The surface this binder covers is an exposed strand edge flanked by helices and loops, where nonpolar patches lie among charged side chains. The target is a histidine phosphatase family protein from an Acidimicrobiia bacterium, and the binder is a 69-residue minibinder.

Target sequence: MPYLMLLRHAKSDWNQPVDSDWQRPLNNRGVRSARAVGAFVARHRLVPDLVLVSPAIRTATTAELAVEAGGWNTRISKEPLLYGAAPSDVINLAREVPNQVNRLMVVGHEPTMSGTLELICGTRLRVLTATLISINLRNTAWENLRRGVGEPELYIRPRLLPPYKDPD

Starting binder sequence: MKRKKKFYLRVRLKDSDEADLVIVSDEFAPDIVEDFLKSPNVKNIVVWSNNGKVKKFILRDEFLLKKKR

Computed backbone of the complex, before any changes:
């Protein structure tokens, strides 16, 4: 039974100039949140089989820190389409995922994450930075992913989680 | 075939007047609630059913005392 997980990138640094938006890094709170999400996913056996991530630095770093902190054995694939994507672009990308993938995580931006949730589940919820969502696709194969097939089974913010503790 | 049950939580932080909405499936709820209660910023958790009835109220400080035993 496939699951689509959505993760909005963690909190960005707005205090320093950047040459372009896609280069904006995470701030320190964002780094801690990404690691907390990574550990949380591992503790509860929610580790995705594949991560698709927007190539922007803030989304890529969020994914990399989560994988590292959680010790996931998961491939991260940078997908240029996810930068500036519409919800339908996320669906089209997910439709190409092999059926061996049981848990797919997409790491992206607003308003795309909340729009994807609404399109697949019909649920309007705020998707703040580092919000983690897991959607049960109700035995829908990836190639048949479409409006209305999903049921959200997890919706959490990392500020509710215990801080990630480095295993040193 | 059983339908998966969902819980809706309002998790209140010590430094906030507002509670955060959380959705968790039945399968994960006990372990995930425990994780929230380990967070130093969490004050309490209120658990609802889909029809709005409160099912449980959990104070973090009382939970921590039970875990020490």

At the start, the binder's second strand pairs with the target's strand at E153 and Y155, while its first helix lies against target F40, R43 and H44. All structures and binding effects described here are computed predictions, not measurements. Each candidate is made from the best design so far and compared with it.

Q: Does F28K make the binder stick better to the target?

A: Yes, it improves predicted binding. In the binder's first helix, F28 rests against target L46. Lysine keeps that contact and adds a hydrogen bond to the backbone of target H44, so a long chain with a polar tip seems to suit this spot. F28K is carried forward.

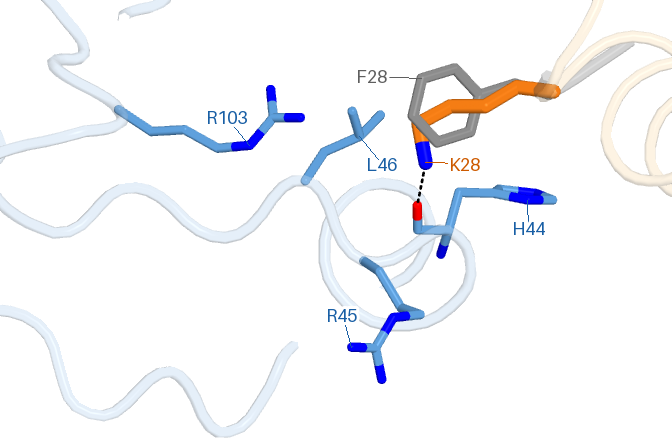
F28K is shown with the old side chain gray, the new one orange, and target H44, R45, L46 and R103 blue. Throughout, dashed lines are the polar contacts of just the one model drawn; some don't hold up in repeat predictions, and the text doesn't count them.

Q: Does I32Y/D35V improve or worsen binding?

A: It worsens predicted binding greatly. On the same helix, tyrosine keeps the contacts of I32 with target F40 and H44 and also reaches L154. Valine touches target P162 but gives up the salt bridge to R43 and hydrogen bond to H44. Losing those polar links may be costly, though the bulkier tyrosine could also contribute.

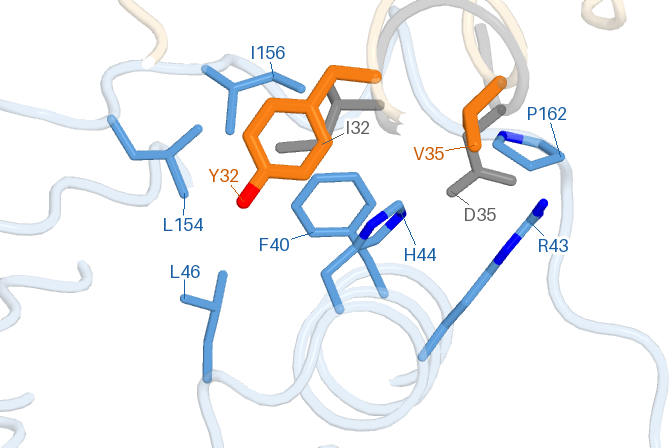
I32Y/D35V is shown with target F40, R43, H44, L154 and P162.

Q: Does S16Y/V24H retain less affinity than the best design so far?

A: Yes, it is predicted to retain far less. The loop tyrosine gains a hydrogen bond to target R159, while histidine, in the second strand, only grazes target E153. Binder I23 loses its backbone bond to target Y155, and binder D20 its salt bridge to R159, suggesting a disturbed strand pairing.

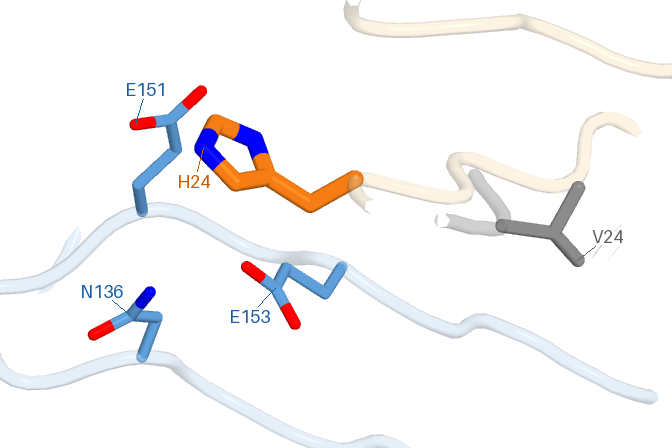
V24H is shown near target N136, E151 and E153, with the old binder laid onto the new pose.

Q: Would L21V/S25I help the binder hold the target?

A: No, it makes modelled binding worse. Both changes lie in the second strand. Isoleucine preserves serine's backbone bond to target E153, but valine hardly reaches target Y155, against which leucine rests. That lost cover is a plausible cause, although neither change is tested alone.

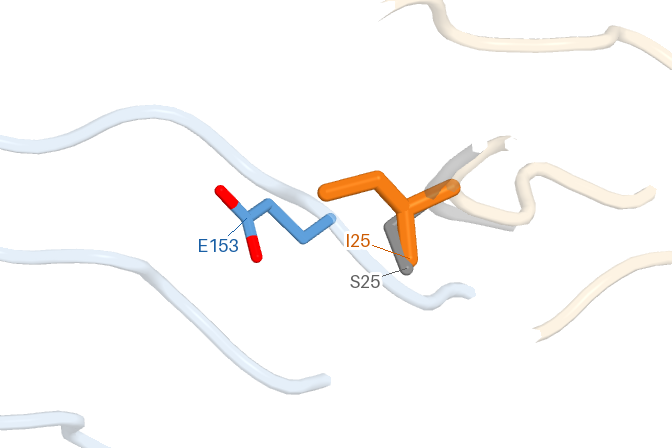
S25I is shown beside target E153.

Q: Is binding better or worse with V11Y/S39R?

A: Far worse, by prediction. Binder V11, in the first strand, contacts target L160, and the loop residue S39 contacts target P162. The larger replacements may not fit, but the complex cannot be modelled reliably, so their contacts are unknown.

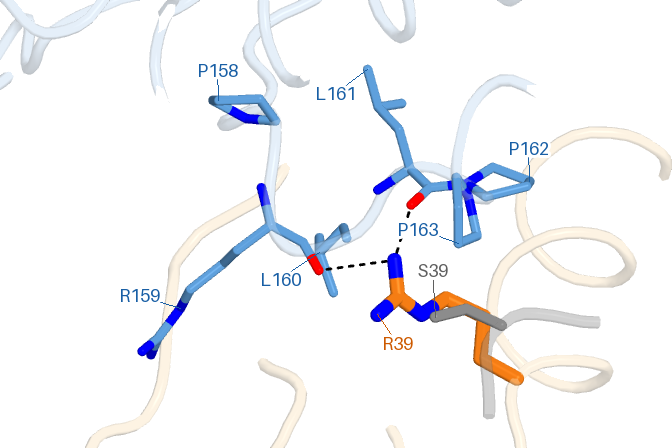
S39R is shown with target residues P158 through P163.

Q: Does S39N/N50K leave the binder with less affinity?

A: No, it is predicted to hold more. Where serine simply touches target P162, asparagine hydrogen-bonds to the backbone of target R159, L160 and L161 and nestles against that stretch. Binder position 50, in another loop, makes no lasting target contact either way. The new amide is the likelier contributor, though it is not isolated. Both changes are carried forward.

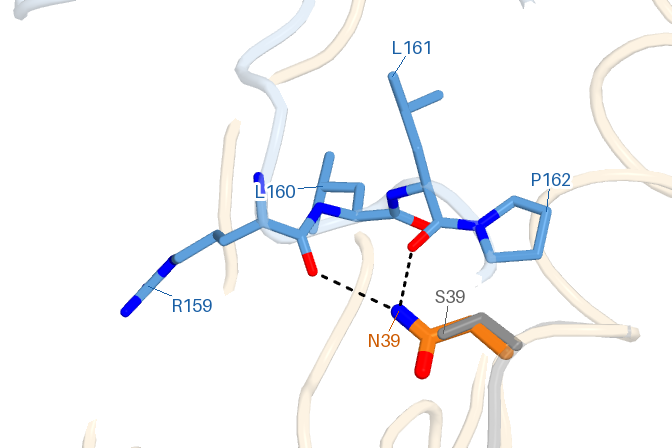
S39N is shown with target R159, L160, L161 and P162.

Q: Does D31E/F36R make the binder stick better?

A: No, it makes computed binding much worse. In the first helix, D31 only brushes target H44, whereas F36 lies against target L160 and L161. A charged arginine probably suits that nonpolar patch poorly, but this candidate yields no dependable arrangement to confirm it.

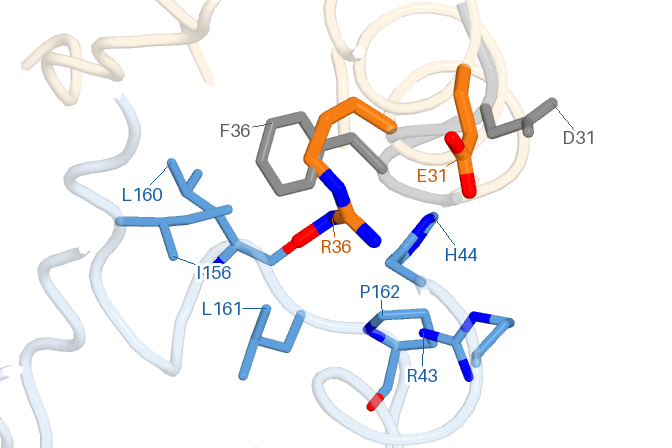
D31E/F36R is shown with target R43, H44, I156, L160, L161 and P162.

Q: Does D20Y/I23V strengthen or weaken binding?

A: It weakens binding in the model. In the second strand, tyrosine trades aspartate's salt bridges to target R157 and R159 for packing and a hydrogen bond to R159, while binder D15 picks up a bridge to R159. Valine keeps the backbone bond to target Y155 but no longer reaches P152. Either change could be responsible.

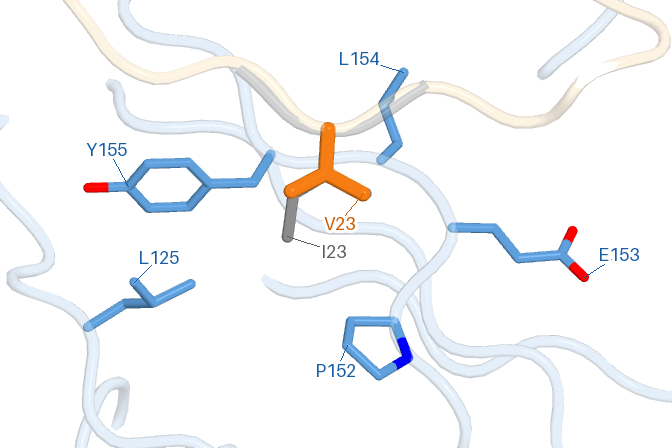
I23V is shown with target L125 and P152 through Y155.

Q: Is affinity lower with L21S/V24Y than in the best design so far?

A: Yes, predicted affinity is far lower. Serine largely abandons leucine's contact with target Y155, as valine does at this position. Tyrosine at binder position 24 still only skims target E153 and L154, so the contacts do not reveal its part in the drop.

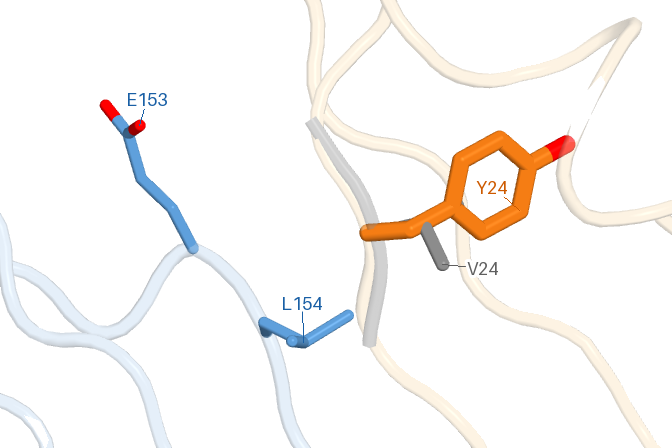
V24Y is shown near target E153 and L154.

Q: Would D20W/D35E tighten binding?

A: No, predicted binding stays roughly where it is. Tryptophan lies against target R157, R159 and L160 without aspartate's salt bridges, and binder D15 again pairs with R159, perhaps compensating. Glutamate preserves the helix's links to target R43 and H44. Neither change is kept.

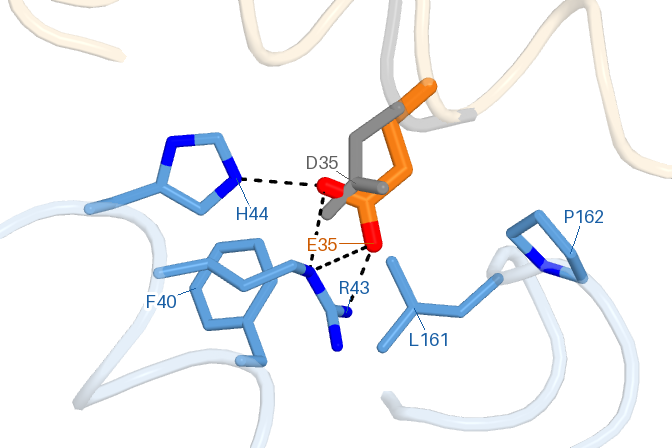
D35E is shown with target F40, R43, H44, L161 and P162.

Q: Does V24K improve or worsen binding?

A: It sharply worsens predicted binding. Like valine, lysine scarcely meets target E153 and L154. Elsewhere, binder K6 loses its hydrogen bond to target P152, and binder K28 loses hold of target H44 and L46. A compact nonpolar residue here may help seat the strand and helix together.

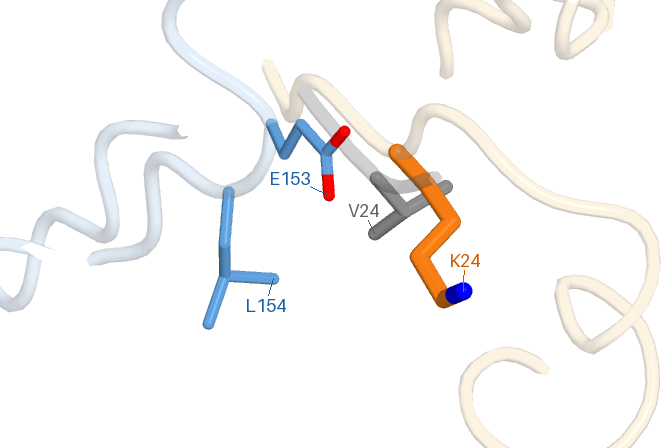
V24K is shown near target E153 and L154.

Q: Does D31G/K68R retain less affinity?

A: No, it is expected to retain about the same. Binder position 31 remains at the fringe of target H44, and position 68, in the second helix, has no persistent target contact. Binder D35 gains packing against target R43 without evident benefit. The changes are not kept.

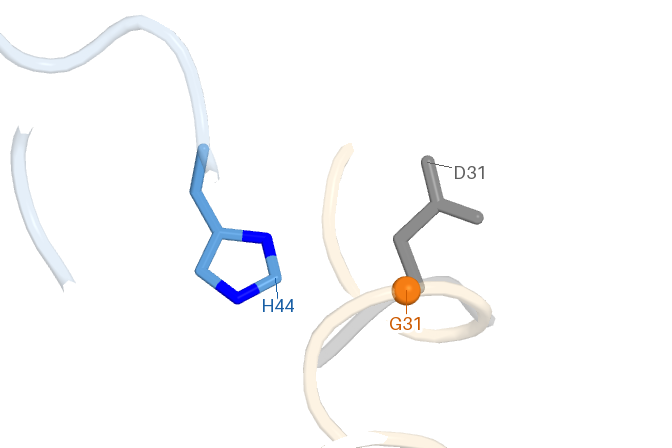
D31G is shown beside target H44.

Q: Does D20S/V24Q give the binder a better grip?

A: No, it makes modelled binding much worse. Serine drops the salt bridges to target R157 and R159, although binder D15 pairs with R159. Binder Q24 gains a backbone bond to target E153, but binder I23 loses both its backbone bond and its packing with target Y155. The strand pairing appears distorted.

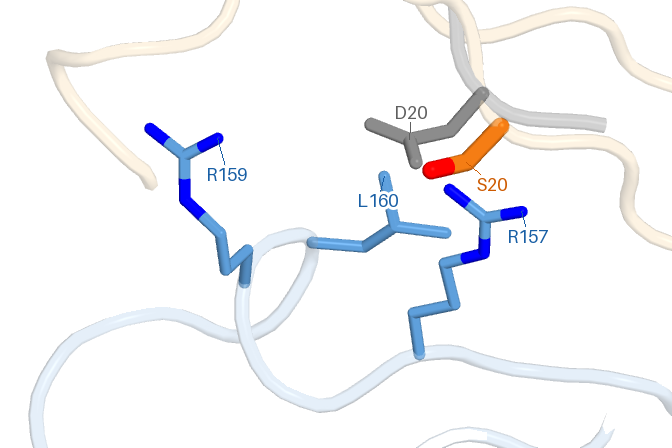
D20S is shown with target R157, R159 and L160.

Q: Is binding better or worse with F36M/K55L?

A: Better, by prediction. Methionine keeps the helix against target L160 and exchanges contact with L161 for I156. Binder L21 now reaches target L125, and binder V22 meets target I156. A flexible nonpolar chain may let these surfaces settle together. Position 55, in the binder's fourth strand, has no stable target contact before or after, but could act through the fold. Both changes are carried forward.

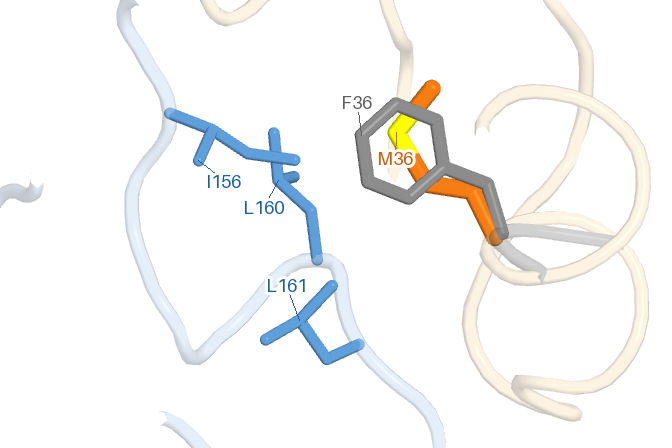
F36M is shown with target I156, L160 and L161.

Q: Does S16E/D31G hold less affinity than the best design so far?

A: No, its computed affinity is about the same. Glutamate turns a glancing loop contact with target R159 into a salt bridge, glycine stays marginal to target H44, and binder L21 loses target L125. A salt bridge on a loop may gain little over contact with water. Neither change is kept.

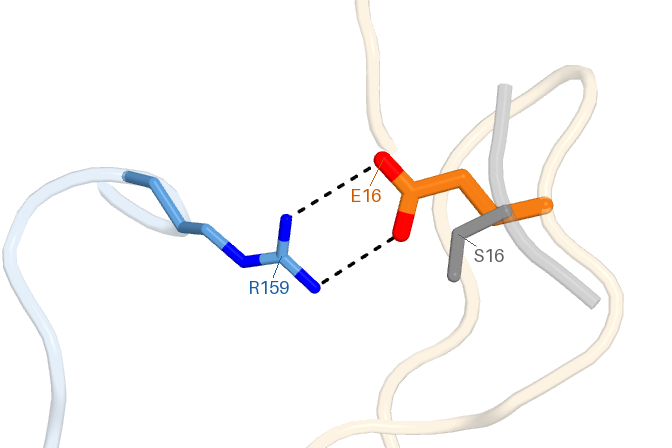
S16E is shown beside target R159.

Q: Does V11I/I23M make the binder stick better?

A: No, it makes predicted binding worse. Isoleucine retains valine's contact with target L160. Methionine keeps the backbone bond to target Y155, but its packing moves from E153 and Y155 to P152, and binder L21 loses target L125. These losses may outweigh a new salt bridge from binder K4 to target E153 and contact between binder V24 and target L154.

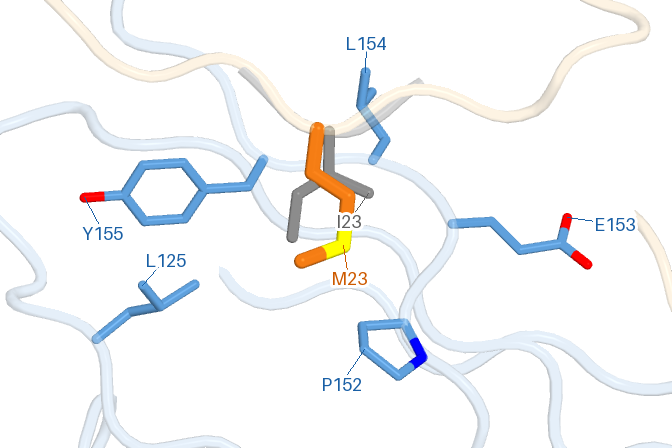
I23M is shown with target L125 and P152 through Y155.

Q: Does S25K improve or worsen binding?

A: Neither; it looks neutral in the model. Lysine keeps the backbone bond and packing with target E153 and adds a salt bridge to it. The cost of ordering a flexible, hydrated side chain may cancel that attraction. The change is not kept.

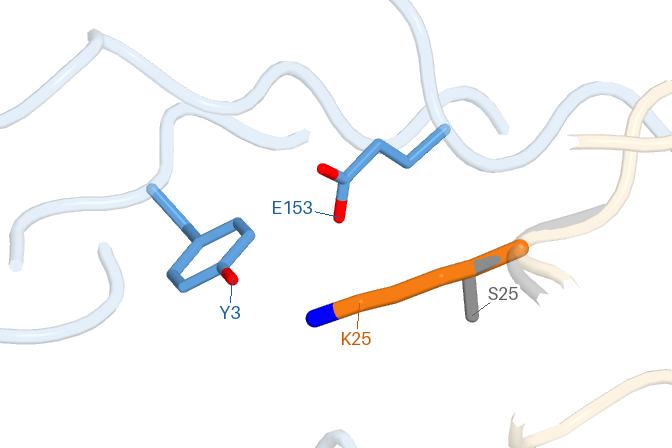
S25K is shown with target Y3 and E153.

Q: Does I32V leave the binder with less affinity?

A: No, predicted affinity is about the same. The smaller valine still rests against target F40 and H44, and binder V24 gains contact with target L154. Isoleucine's extra carbon seems dispensable, but the best design so far stays unchanged.

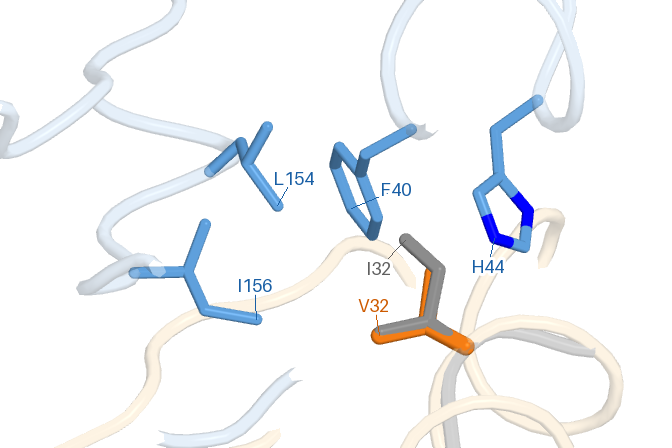
I32V is shown with target F40, H44, L154 and I156.

Q: Would V11I/L13K help the binder hold the target?

A: No, it makes computed binding worse. In the first strand, isoleucine again keeps contact with target L160. Lysine gives up leucine's packing against target R159 and L160 and puts a positive charge near R159, while binder L21 loses target L125. Repulsion and lost packing are plausible causes, though V11I may share responsibility.

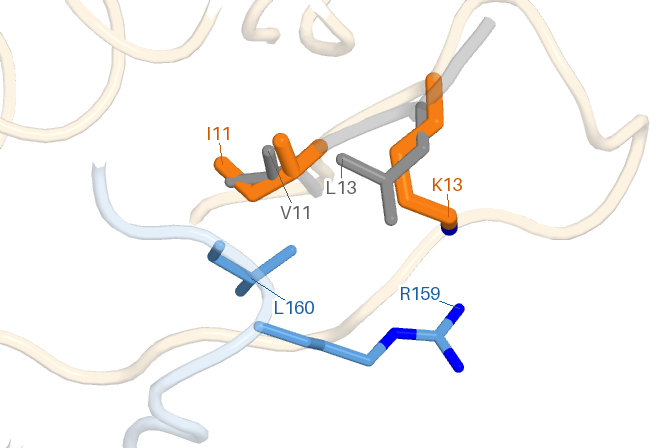
V11I/L13K is shown with target R159 and L160.

The best design overall is F28K/F36M/S39N/N50K/K55L. It is predicted to bind far better than the start, with a confidently modelled interface.

Final sequence: MKRKKKFYLRVRLKDSDEADLVIVSDEKAPDIVEDMLKNPNVKNIVVWSKNGKVLKFILRDEFLLKKKR

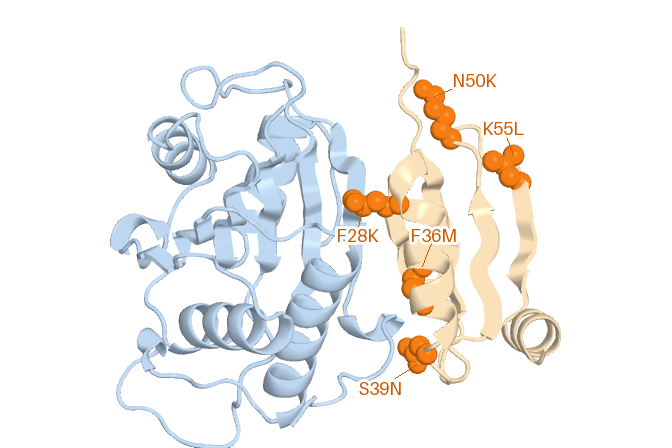
The final complex is shown with the target pale blue, the binder pale orange, and side chains that differ from the start as orange spheres.

The predictions favor a binder whose backbone at positions 23 and 25 pairs with target Y155 and E153, supported by leucine at 21, isoleucine at 23 and a compact valine at 24. They favor nonpolar binder residues V11, L13, V22 and M36 over target I156 and L160. Around that core, they favor lysine at binder position 28 for the backbone of target H44, isoleucine or valine at 32 for target F40, an acid at 35 for target R43, and asparagine at 39 for the target backbone from R159 to L161. Binder D20 complements target R157 and R159, although tryptophan is tolerated there alongside D35E.

The predictions argue against bulky or polar replacements at binder position 24. With less certainty, because the changes come in pairs, they also disfavor shortening 21, enlarging 11, and positive charge at 13, 36 or 39. Extra salt bridges from positions 16 and 25 bring no clear predicted gain.